# Fitting a minibinder to a Thermus nucleotidyltransferase

The surface this binder covers lies on a putative nucleotidyltransferase from Thermus thermophilus, where helices meet neighbouring loops. Prolines, leucines, a valine and a tyrosine form a mostly nonpolar patch, with charged side chains alongside.

Target sequence: MATSLDRDKEAVLRALRPYLEGTGTRLFLFGSFARGEGRQASDLDLALLSPVPLKDLMPLLREALEEAPVVRRVDLVDLAEAEPAFRERVLSEGVLWAEF

Starting binder, 86 residues: NEEEEESEEEEEEAERAFERLVYRIKERLEEESGKKLSISTEQDDDGSLRAEIEENDGDGNPVRKLKLSFTKAVLKLLAKHEKKLQ

This is the structural model for those sequences.
């Protein structure tokens, strides 16, 4: 039986794929769940790295995730707009969930 | 036929929303690279829109190609979202 996090992953991918398929975008899990320290109440921390500038898409992607069957609050970050130190940390410590 | 005109107007608005999105993406890429890029857009039979943003070398060979493809359903969501920003 899939874990709660595995179900969240599937729901996230299903919500984002209609916008991101074919773009070459990568999705990373980071934060407490990526470190194995996630709690029941923890946010689900997700980051995107894309060759396509995502600034105008991010509001649509966040709305799609809000409507997805994920009970946790989902935080979505665009790594292209993030500070370099944070981006490097996510790329080195994050868990790759998908390439679109 | 007011229903047909409203449906056609909604479809045209969604197409314009997609074109605006693709153009903004192109502009950001040009600003980052300092190069001129080209856009090509195509509509599929099912109403989906596809765009390619392309950089070519001096001989016309493609160097980089980026793709975006939205189904008719996603295009409607894009247009709805733009209206909320106004």
């Amino acid at each position: 039986m899939a874990t709660s996090l595995d179900r969240d992953k599937e729901a996230v991918l299903r919500a984002l794929r209609p916008y991101l398929e074919g773009t070459g975008t990568r999705l990373f899990l980071f934060g407490s769940f990526a470190r194995g320290e996630g709690r029941q109440a923890s946010d689900l921390d997700l980051a995107l790295l894309s060759p396509v500038p995502l600034k105008d898409l991010m509001p649509l992607l966040r709305e799609a995730l809000e409507e997805a069957p994920v009970v946790r609050r989902v935080d979505l970050v665009d790594l292209a707009e993030a500070e370099p130190a944070f981006r490097e940390r996510v790329l080195s410590e994050g868990v790759l969930w998908a390439e679109f | 036929n007011e229903e047909e005109e409203e449906s056609e107007e909604e479809e045209e608005e969604a197409e314009r929303a997609f074109e605006r999105l693709v153009y903004r993406i192109k502009e950001r890429l040009e600003e980052e690279s300092g190069k001129k890029l080209s856009i090509s857009t195509e509509q599929d039979d099912d109403g989906s829109l596809r765009a390619e943003i392309e950089e070519n070398d001096g001989d016309g060979n493609p160097v980089r190609k980026l793709k975006l493809s939205f189904t008719k359903a996603v295009l409607k969501l894009l247009a709805k979202h733009e209206k909320k920003l106004q």

At the start, the binder's first helix sets Ile25 and Leu29 against the target loop containing Val52 and Pro53, while its Arg24 and Arg28 form salt bridges with target Asp56. From the third strand, Leu66 meets target Pro51, and Phe70 meets target Tyr19 and Leu57. The second helix runs past target Pro18, Tyr19, Pro59, Leu60 and Glu63.

Each step mutates the template, meaning the best design so far. Nothing here is measured: structures and outcomes alike come from a prediction model.

## 1. Leu77→Trp and Lys84→His

Q: What do Leu77→Trp and Lys84→His do in the binder's second helix?

A: Predicted affinity falls sharply, and the starting design remains the template. Leu77 only grazes target Tyr19 and Leu60, while Lys84 forms a salt bridge with target Glu63. The variant cannot be placed reliably on the target, so its contacts are unknown. The bulk of tryptophan, the loss of a positive charge, or both could be responsible.

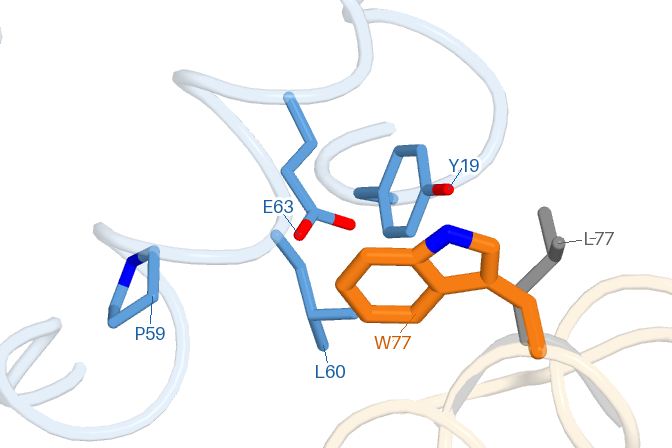
Leu77→Trp laid onto the template's pose, with the old side chain gray, the new one orange and target Tyr19, Pro59, Leu60 and Glu63 blue. Only one of the repeated predictions is pictured each time, with dashes for its possible hydrogen bonds; the text follows the consensus of the predictions, so the two can differ.

## 2. Leu29→Ile and Lys84→Glu

Q: How does the binder respond to Leu29→Ile and Lys84→Glu, one in each helix?

A: Its predicted affinity falls, so neither is kept. Ile29 rests on target Pro53 as leucine does, but Glu84 turns the salt bridge with target Glu63 into a meeting of negative charges. That repulsion is a plausible cause, though other contacts shift too: binder Arg28 leaves target Pro53, for example, and binder His81 gains a hydrogen bond to Glu63.

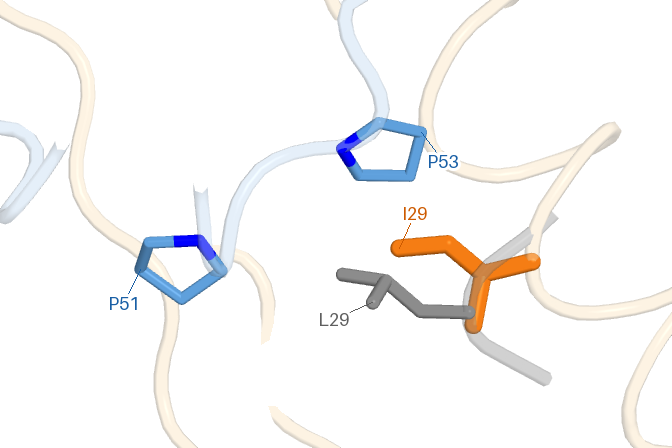
Leu29→Ile beside target Pro51 and Pro53.

## 3. Leu77→Lys

Q: What comes of Leu77→Lys in the second helix?

A: Predicted affinity rises, and this becomes the template. In place of leucine's faint contact with target Tyr19 and Leu60, lysine makes a salt bridge with target Glu67. Its long, flexible, positively charged side chain seems well suited to a position within reach of an acid.

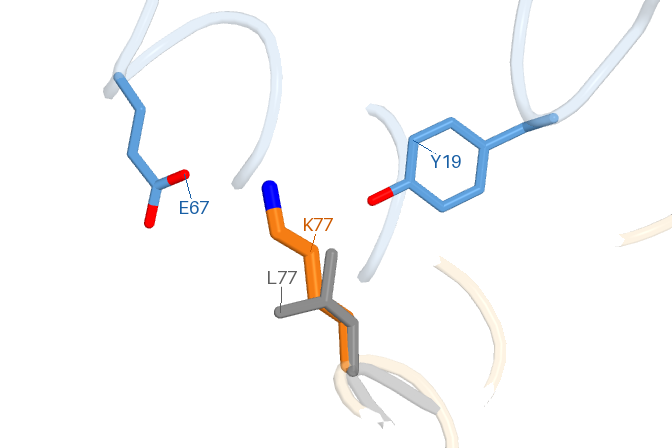
Leu77→Lys with target Tyr19 and Glu67.

## 4. Val74→Pro

Q: How does Val74→Pro fare in the same helix?

A: There is a steep fall in predicted affinity, and the template stands. Valine touches both Pro18 and Tyr19 of the target, whereas proline here holds only Tyr19. Binder His81 gains a hydrogen bond to target Glu63, but in this setting the lost Pro18 contact may matter more.

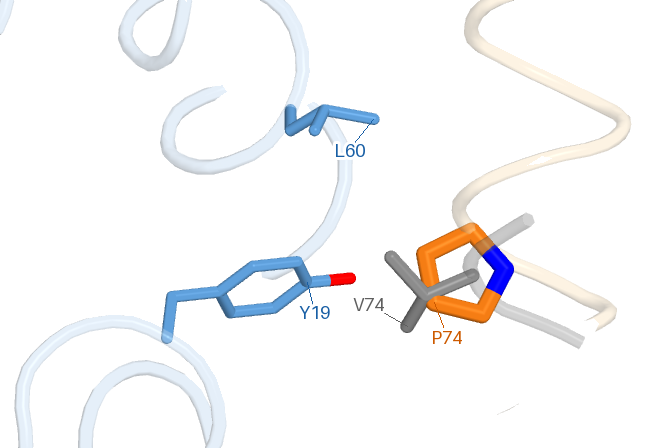
Val74→Pro near target Tyr19 and Leu60, with the old binder laid onto the new pose.

## 5. Leu66→Asn and His81→Tyr

Q: What happens with Leu66→Asn in the third strand and His81→Tyr in the second helix?

A: The pair raises predicted affinity, and both join the template. Position 66 shifts its contact from target Pro51 to Val52. Tyr81 lies against target Pro59 and Leu60 as histidine does, and its larger ring may cover these nonpolar residues better. Neither mutation is tested alone, so the credit cannot be assigned.

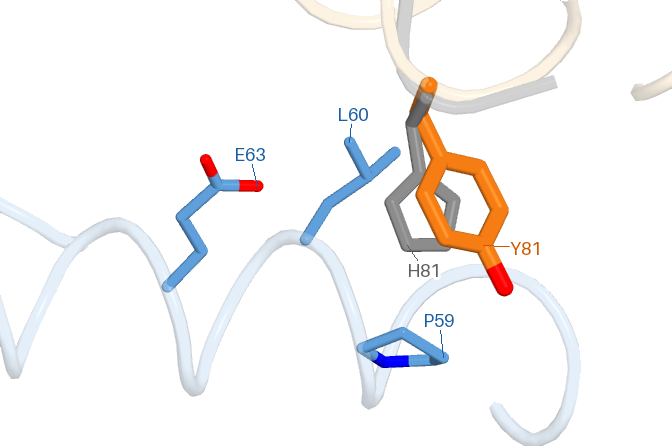
His81→Tyr with target Pro59, Leu60 and Glu63.

## 6. Pro62→Val

Q: What is the effect of Pro62→Val in a binder loop?

A: Predicted affinity holds about level, and the template keeps its proline. Neither side chain has a lasting contact with the target, which probably explains the indifference.

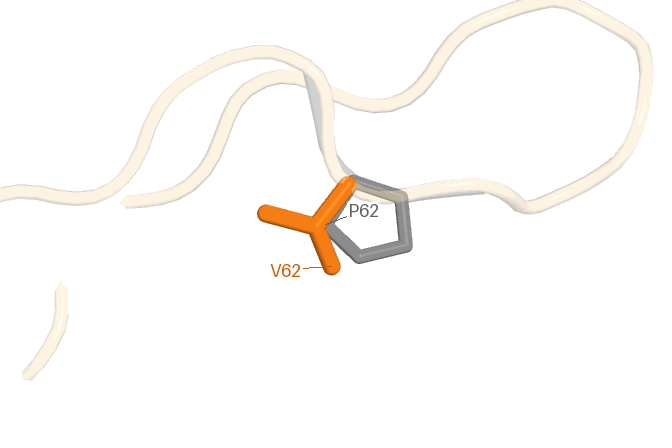
Pro62→Val, with no target residue close enough to draw.

## 7. Ile25→Phe

Q: How does Ile25→Phe play out in the first helix?

A: Predicted affinity falls a long way, so isoleucine stays. In the template it touches target Val52. Phenylalanine reaches Pro53 and Leu57 as well, but binder Leu21 loses its own contact with target Leu57. The ring may be crowding out a neighbour: touching more residues need not mean fitting better.

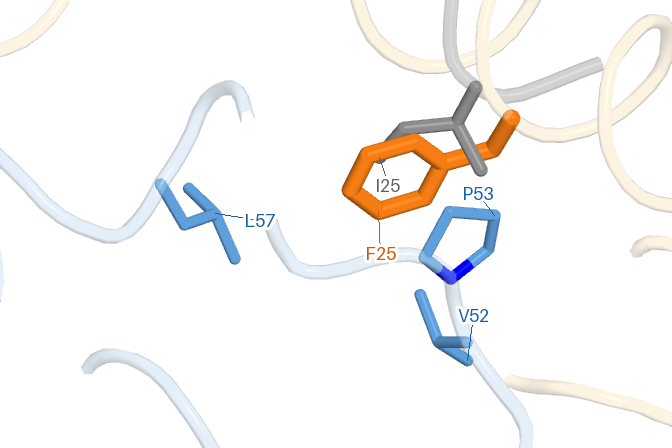
Ile25→Phe among target Val52, Pro53 and Leu57.

## 8. Ile25→Tyr

Q: What about Ile25→Tyr at the same position?

A: This too brings a large fall in predicted affinity and is discarded. Isoleucine sits against target Val52, but with tyrosine the model finds no dependable arrangement of the complex. Taken together, the two aromatic variants suggest that this site has too little room for a ring.

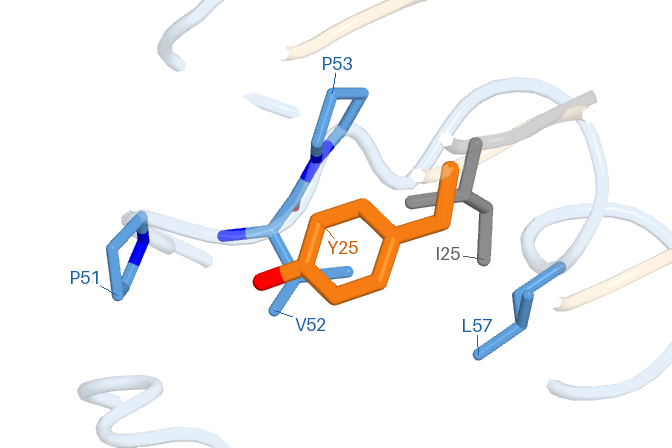
Ile25→Tyr laid onto the template's pose, near target Pro51, Val52, Pro53 and Leu57.

## 9. Arg28→Phe and Glu32→Val

Q: What follows from Arg28→Phe and Glu32→Val, further along the first helix?

A: Predicted affinity falls heavily, and the template is unchanged. Phe28 keeps arginine's contact with target Pro53, but gives up the contact with Lys55 and the salt bridge with Asp56. Glu32 just skims Pro53, and Val32 makes no stable contact. Binder Leu21 also parts from target Leu57, and binder Lys84 from target Glu63. These losses probably outweigh any relief from removing a positive charge near Lys55, though the two mutations cannot be separated.

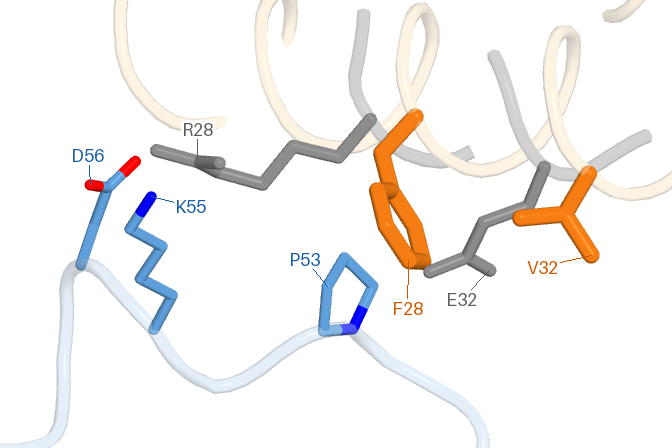
Arg28→Phe and Glu32→Val with target Pro53, Lys55 and Asp56.

## 10. Glu3→Ile

Q: What does Glu3→Ile do at the beginning of the first helix?

A: It leaves predicted affinity much the same and is not adopted. Exchanging an acid for a hydrophobic group is a big chemical change, but neither residue steadily engages the target.

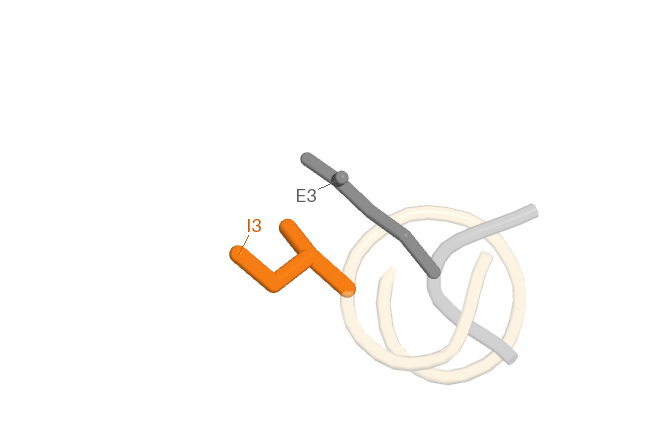
Glu3→Ile, with no target residue near enough to show.

## 11. Lys77→Tyr

Q: How does the second helix take Lys77→Tyr?

A: Predicted affinity falls sharply, so lysine remains. Tyrosine cannot form the salt bridge with target Glu67, and the variant's position on the target is uncertain. Both designs with an aromatic residue at 77 end this way, which hints that bulk is a problem here alongside the missing charge.

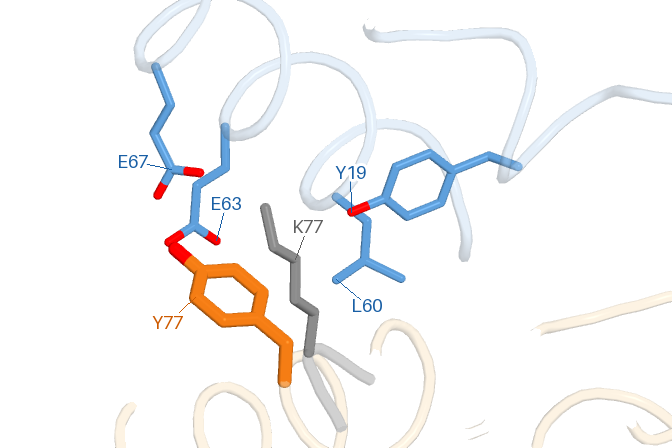
Lys77→Tyr laid onto the template's pose, with target Tyr19, Leu60, Glu63 and Glu67.

## 12. Leu37→Trp and Val74→Pro

Q: What happens when Leu37→Trp in the first strand accompanies Val74→Pro?

A: Predicted affinity rises, and both mutations enter the template. Neither leucine nor tryptophan at 37 holds a contact with the target. Pro74 now touches both target Pro18 and Tyr19, as valine does, unlike the proline in step 4. Trp37 might adjust the binder's fold, or Asn66 and Tyr81, acquired since then, might help proline fit. The contacts alone do not explain the gain.

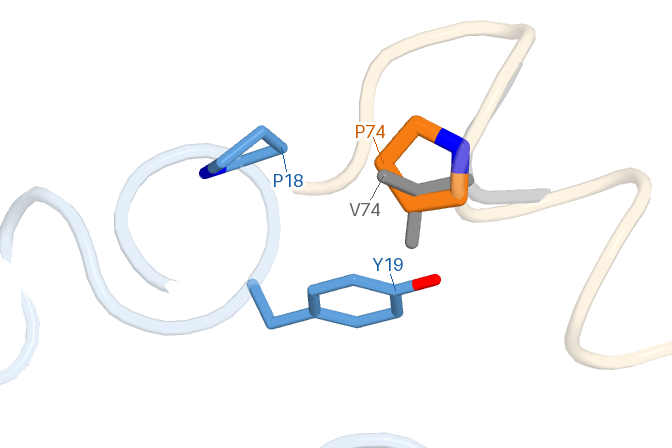
Val74→Pro against target Pro18 and Tyr19.

## 13. Lys67→Ile

Q: Where does Lys67→Ile in the third strand lead?

A: To a large fall in predicted affinity, so the template keeps lysine. Lys67 lightly brushes target Gly22, Thr23 and Val52. Isoleucine settles against Val52, while binder Asn66 loses both its Val52 contact and the hydrogen bond it makes in the template to the backbone of target Pro51. The new contact seems to come at its neighbour's expense.

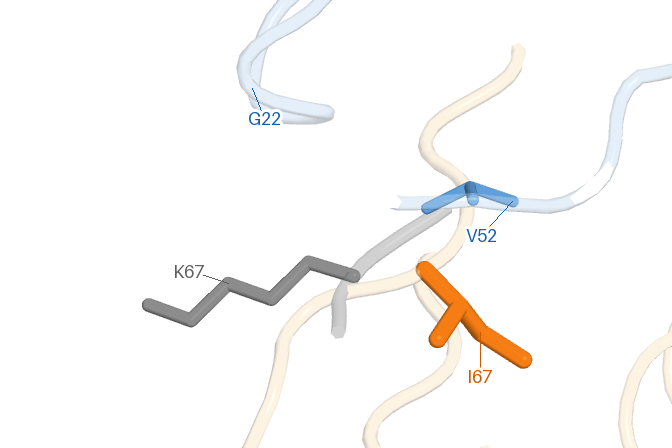
Lys67→Ile near target Gly22 and Val52.

## 14. Glu32→Gln and Lys67→Ile

Q: And if Lys67→Ile comes with Glu32→Gln in the first helix?

A: Predicted affinity falls, though less steeply, and neither is retained. Gln32 grazes target Pro53 as glutamate does. Ile67 again meets target Val52, this time without costing Asn66 its contacts. That may account for the milder result, but it also means that disturbing Asn66 cannot be the whole reason isoleucine does poorly.

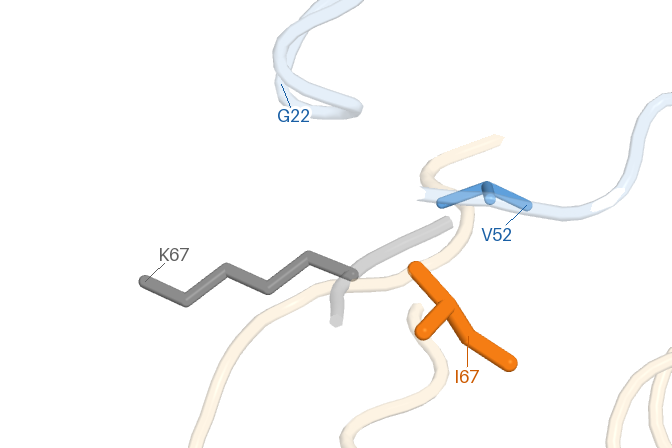
Lys67→Ile in the double mutant, with target Gly22 and Val52.

## 15. Asn66→Tyr and Leu78→Phe

Q: What do Asn66→Tyr in the third strand and Leu78→Phe in the second helix do together?

A: They lower predicted affinity greatly and are set aside. Tyr66 still touches target Pro51 and Val52 but lacks asparagine's hydrogen bond to the backbone. Phe78 keeps leucine's contact with target Leu60, while binder Tyr81 loses its hold on that residue. Either the missing bond or crowding around Leu60 could be the cause.

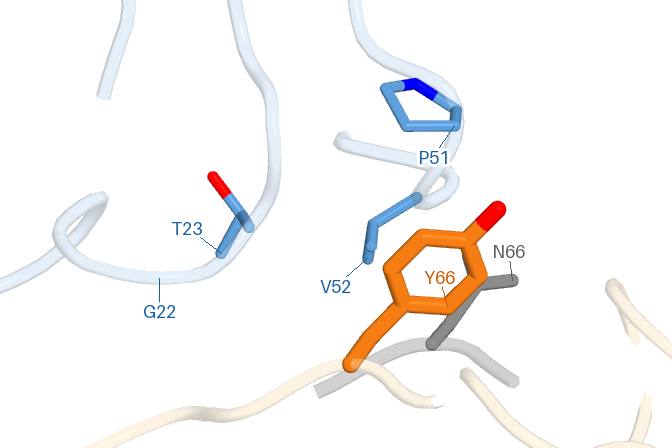
Asn66→Tyr with target Gly22, Thr23, Pro51 and Val52.

## 16. Ser69→Thr and Phe70→Leu

Q: How do the adjacent third-strand mutations Ser69→Thr and Phe70→Leu turn out?

A: Predicted affinity falls, leaving the template as it is. Ser69 has only a glancing contact with target Pro18, and threonine adds an equally faint one with Tyr19. Phe70 spans target Tyr19 and Leu57, whereas leucine reaches only Tyr19. The shorter reach is the likelier explanation, although neither mutation is isolated.

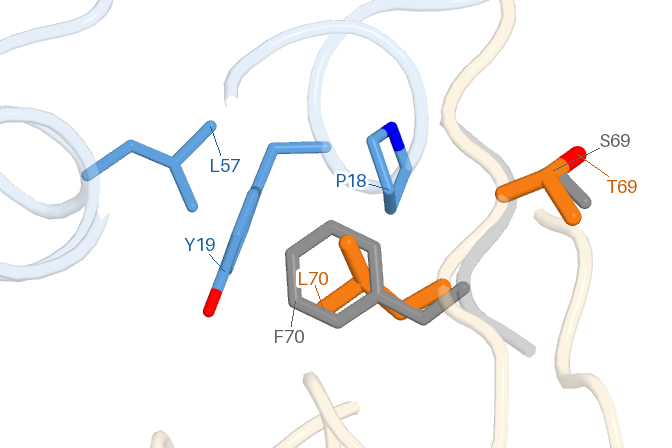
Phe70→Leu and Ser69→Thr with target Pro18, Tyr19 and Leu57.

## 17. Val63→Ile

Q: What results from Val63→Ile in the third strand?

A: Predicted affinity is essentially unchanged, and valine stays. Isoleucine adds a carbon at a position where neither residue makes persistent contact with the target.

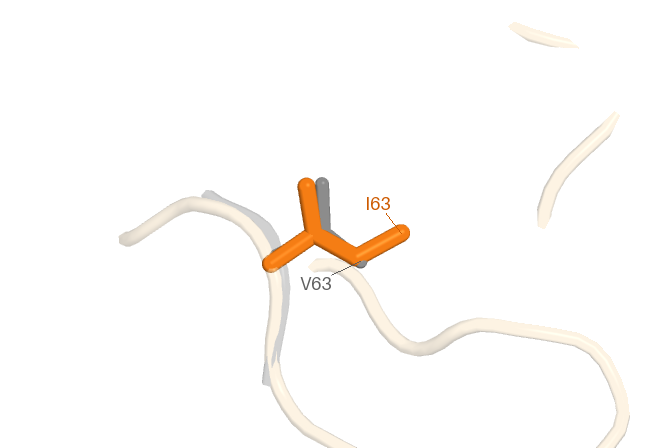
Val63→Ile, with no target residue within drawing range.

## The resulting design

The best design is the template from step 12, which carries Leu37→Trp, Leu66→Asn, Val74→Pro, Leu77→Lys and His81→Tyr. Its predicted affinity is far above that of the start, and its interface is modelled with confidence.

Final binder sequence: NEEEEESEEEEEEAERAFERLVYRIKERLEEESGKKWSISTEQDDDGSLRAEIEENDGDGNPVRKNKLSFTKAPLKKLAKYEKKLQ

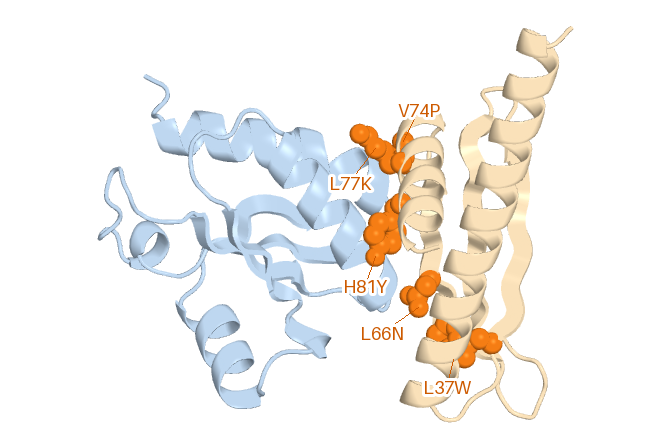
The final complex, with the target pale blue, the binder pale orange and side chains that differ from the start as orange spheres.

## What this target wants from a binder

The predictions favor well-sized nonpolar side chains over the target's nonpolar patch. In the binder's first helix, Leu21, Ile25 and Leu29 meet target Leu57, Val52 and Pro53 respectively. The ring of binder Phe70 spans target Tyr19 and Leu57, and binder Leu78 and Tyr81 together cover target Pro59 and Leu60. At binder position 74, the favored designs touch both target Pro18 and Tyr19, which proline manages in only one of the two backgrounds tried.

Around that patch, they favor matched polar partners. Binder Arg24 and Arg28 pair with target Asp56, and binder Asn66 hydrogen-bonds to the backbone of target Pro51. Binder Lys77 pairs with target Glu67 and is the only mutation to raise predicted affinity by itself.

The predictions argue against aromatic rings at binder positions 25 and 77, and against isoleucine in place of Lys67. More tentatively, since the evidence comes from paired mutations, they disfavor rings at 28, 66 and 78, leucine at 70, and an acid at 84 facing target Glu63. The single mutations away from the interface, at binder positions 3, 62 and 63, make little difference to predicted affinity.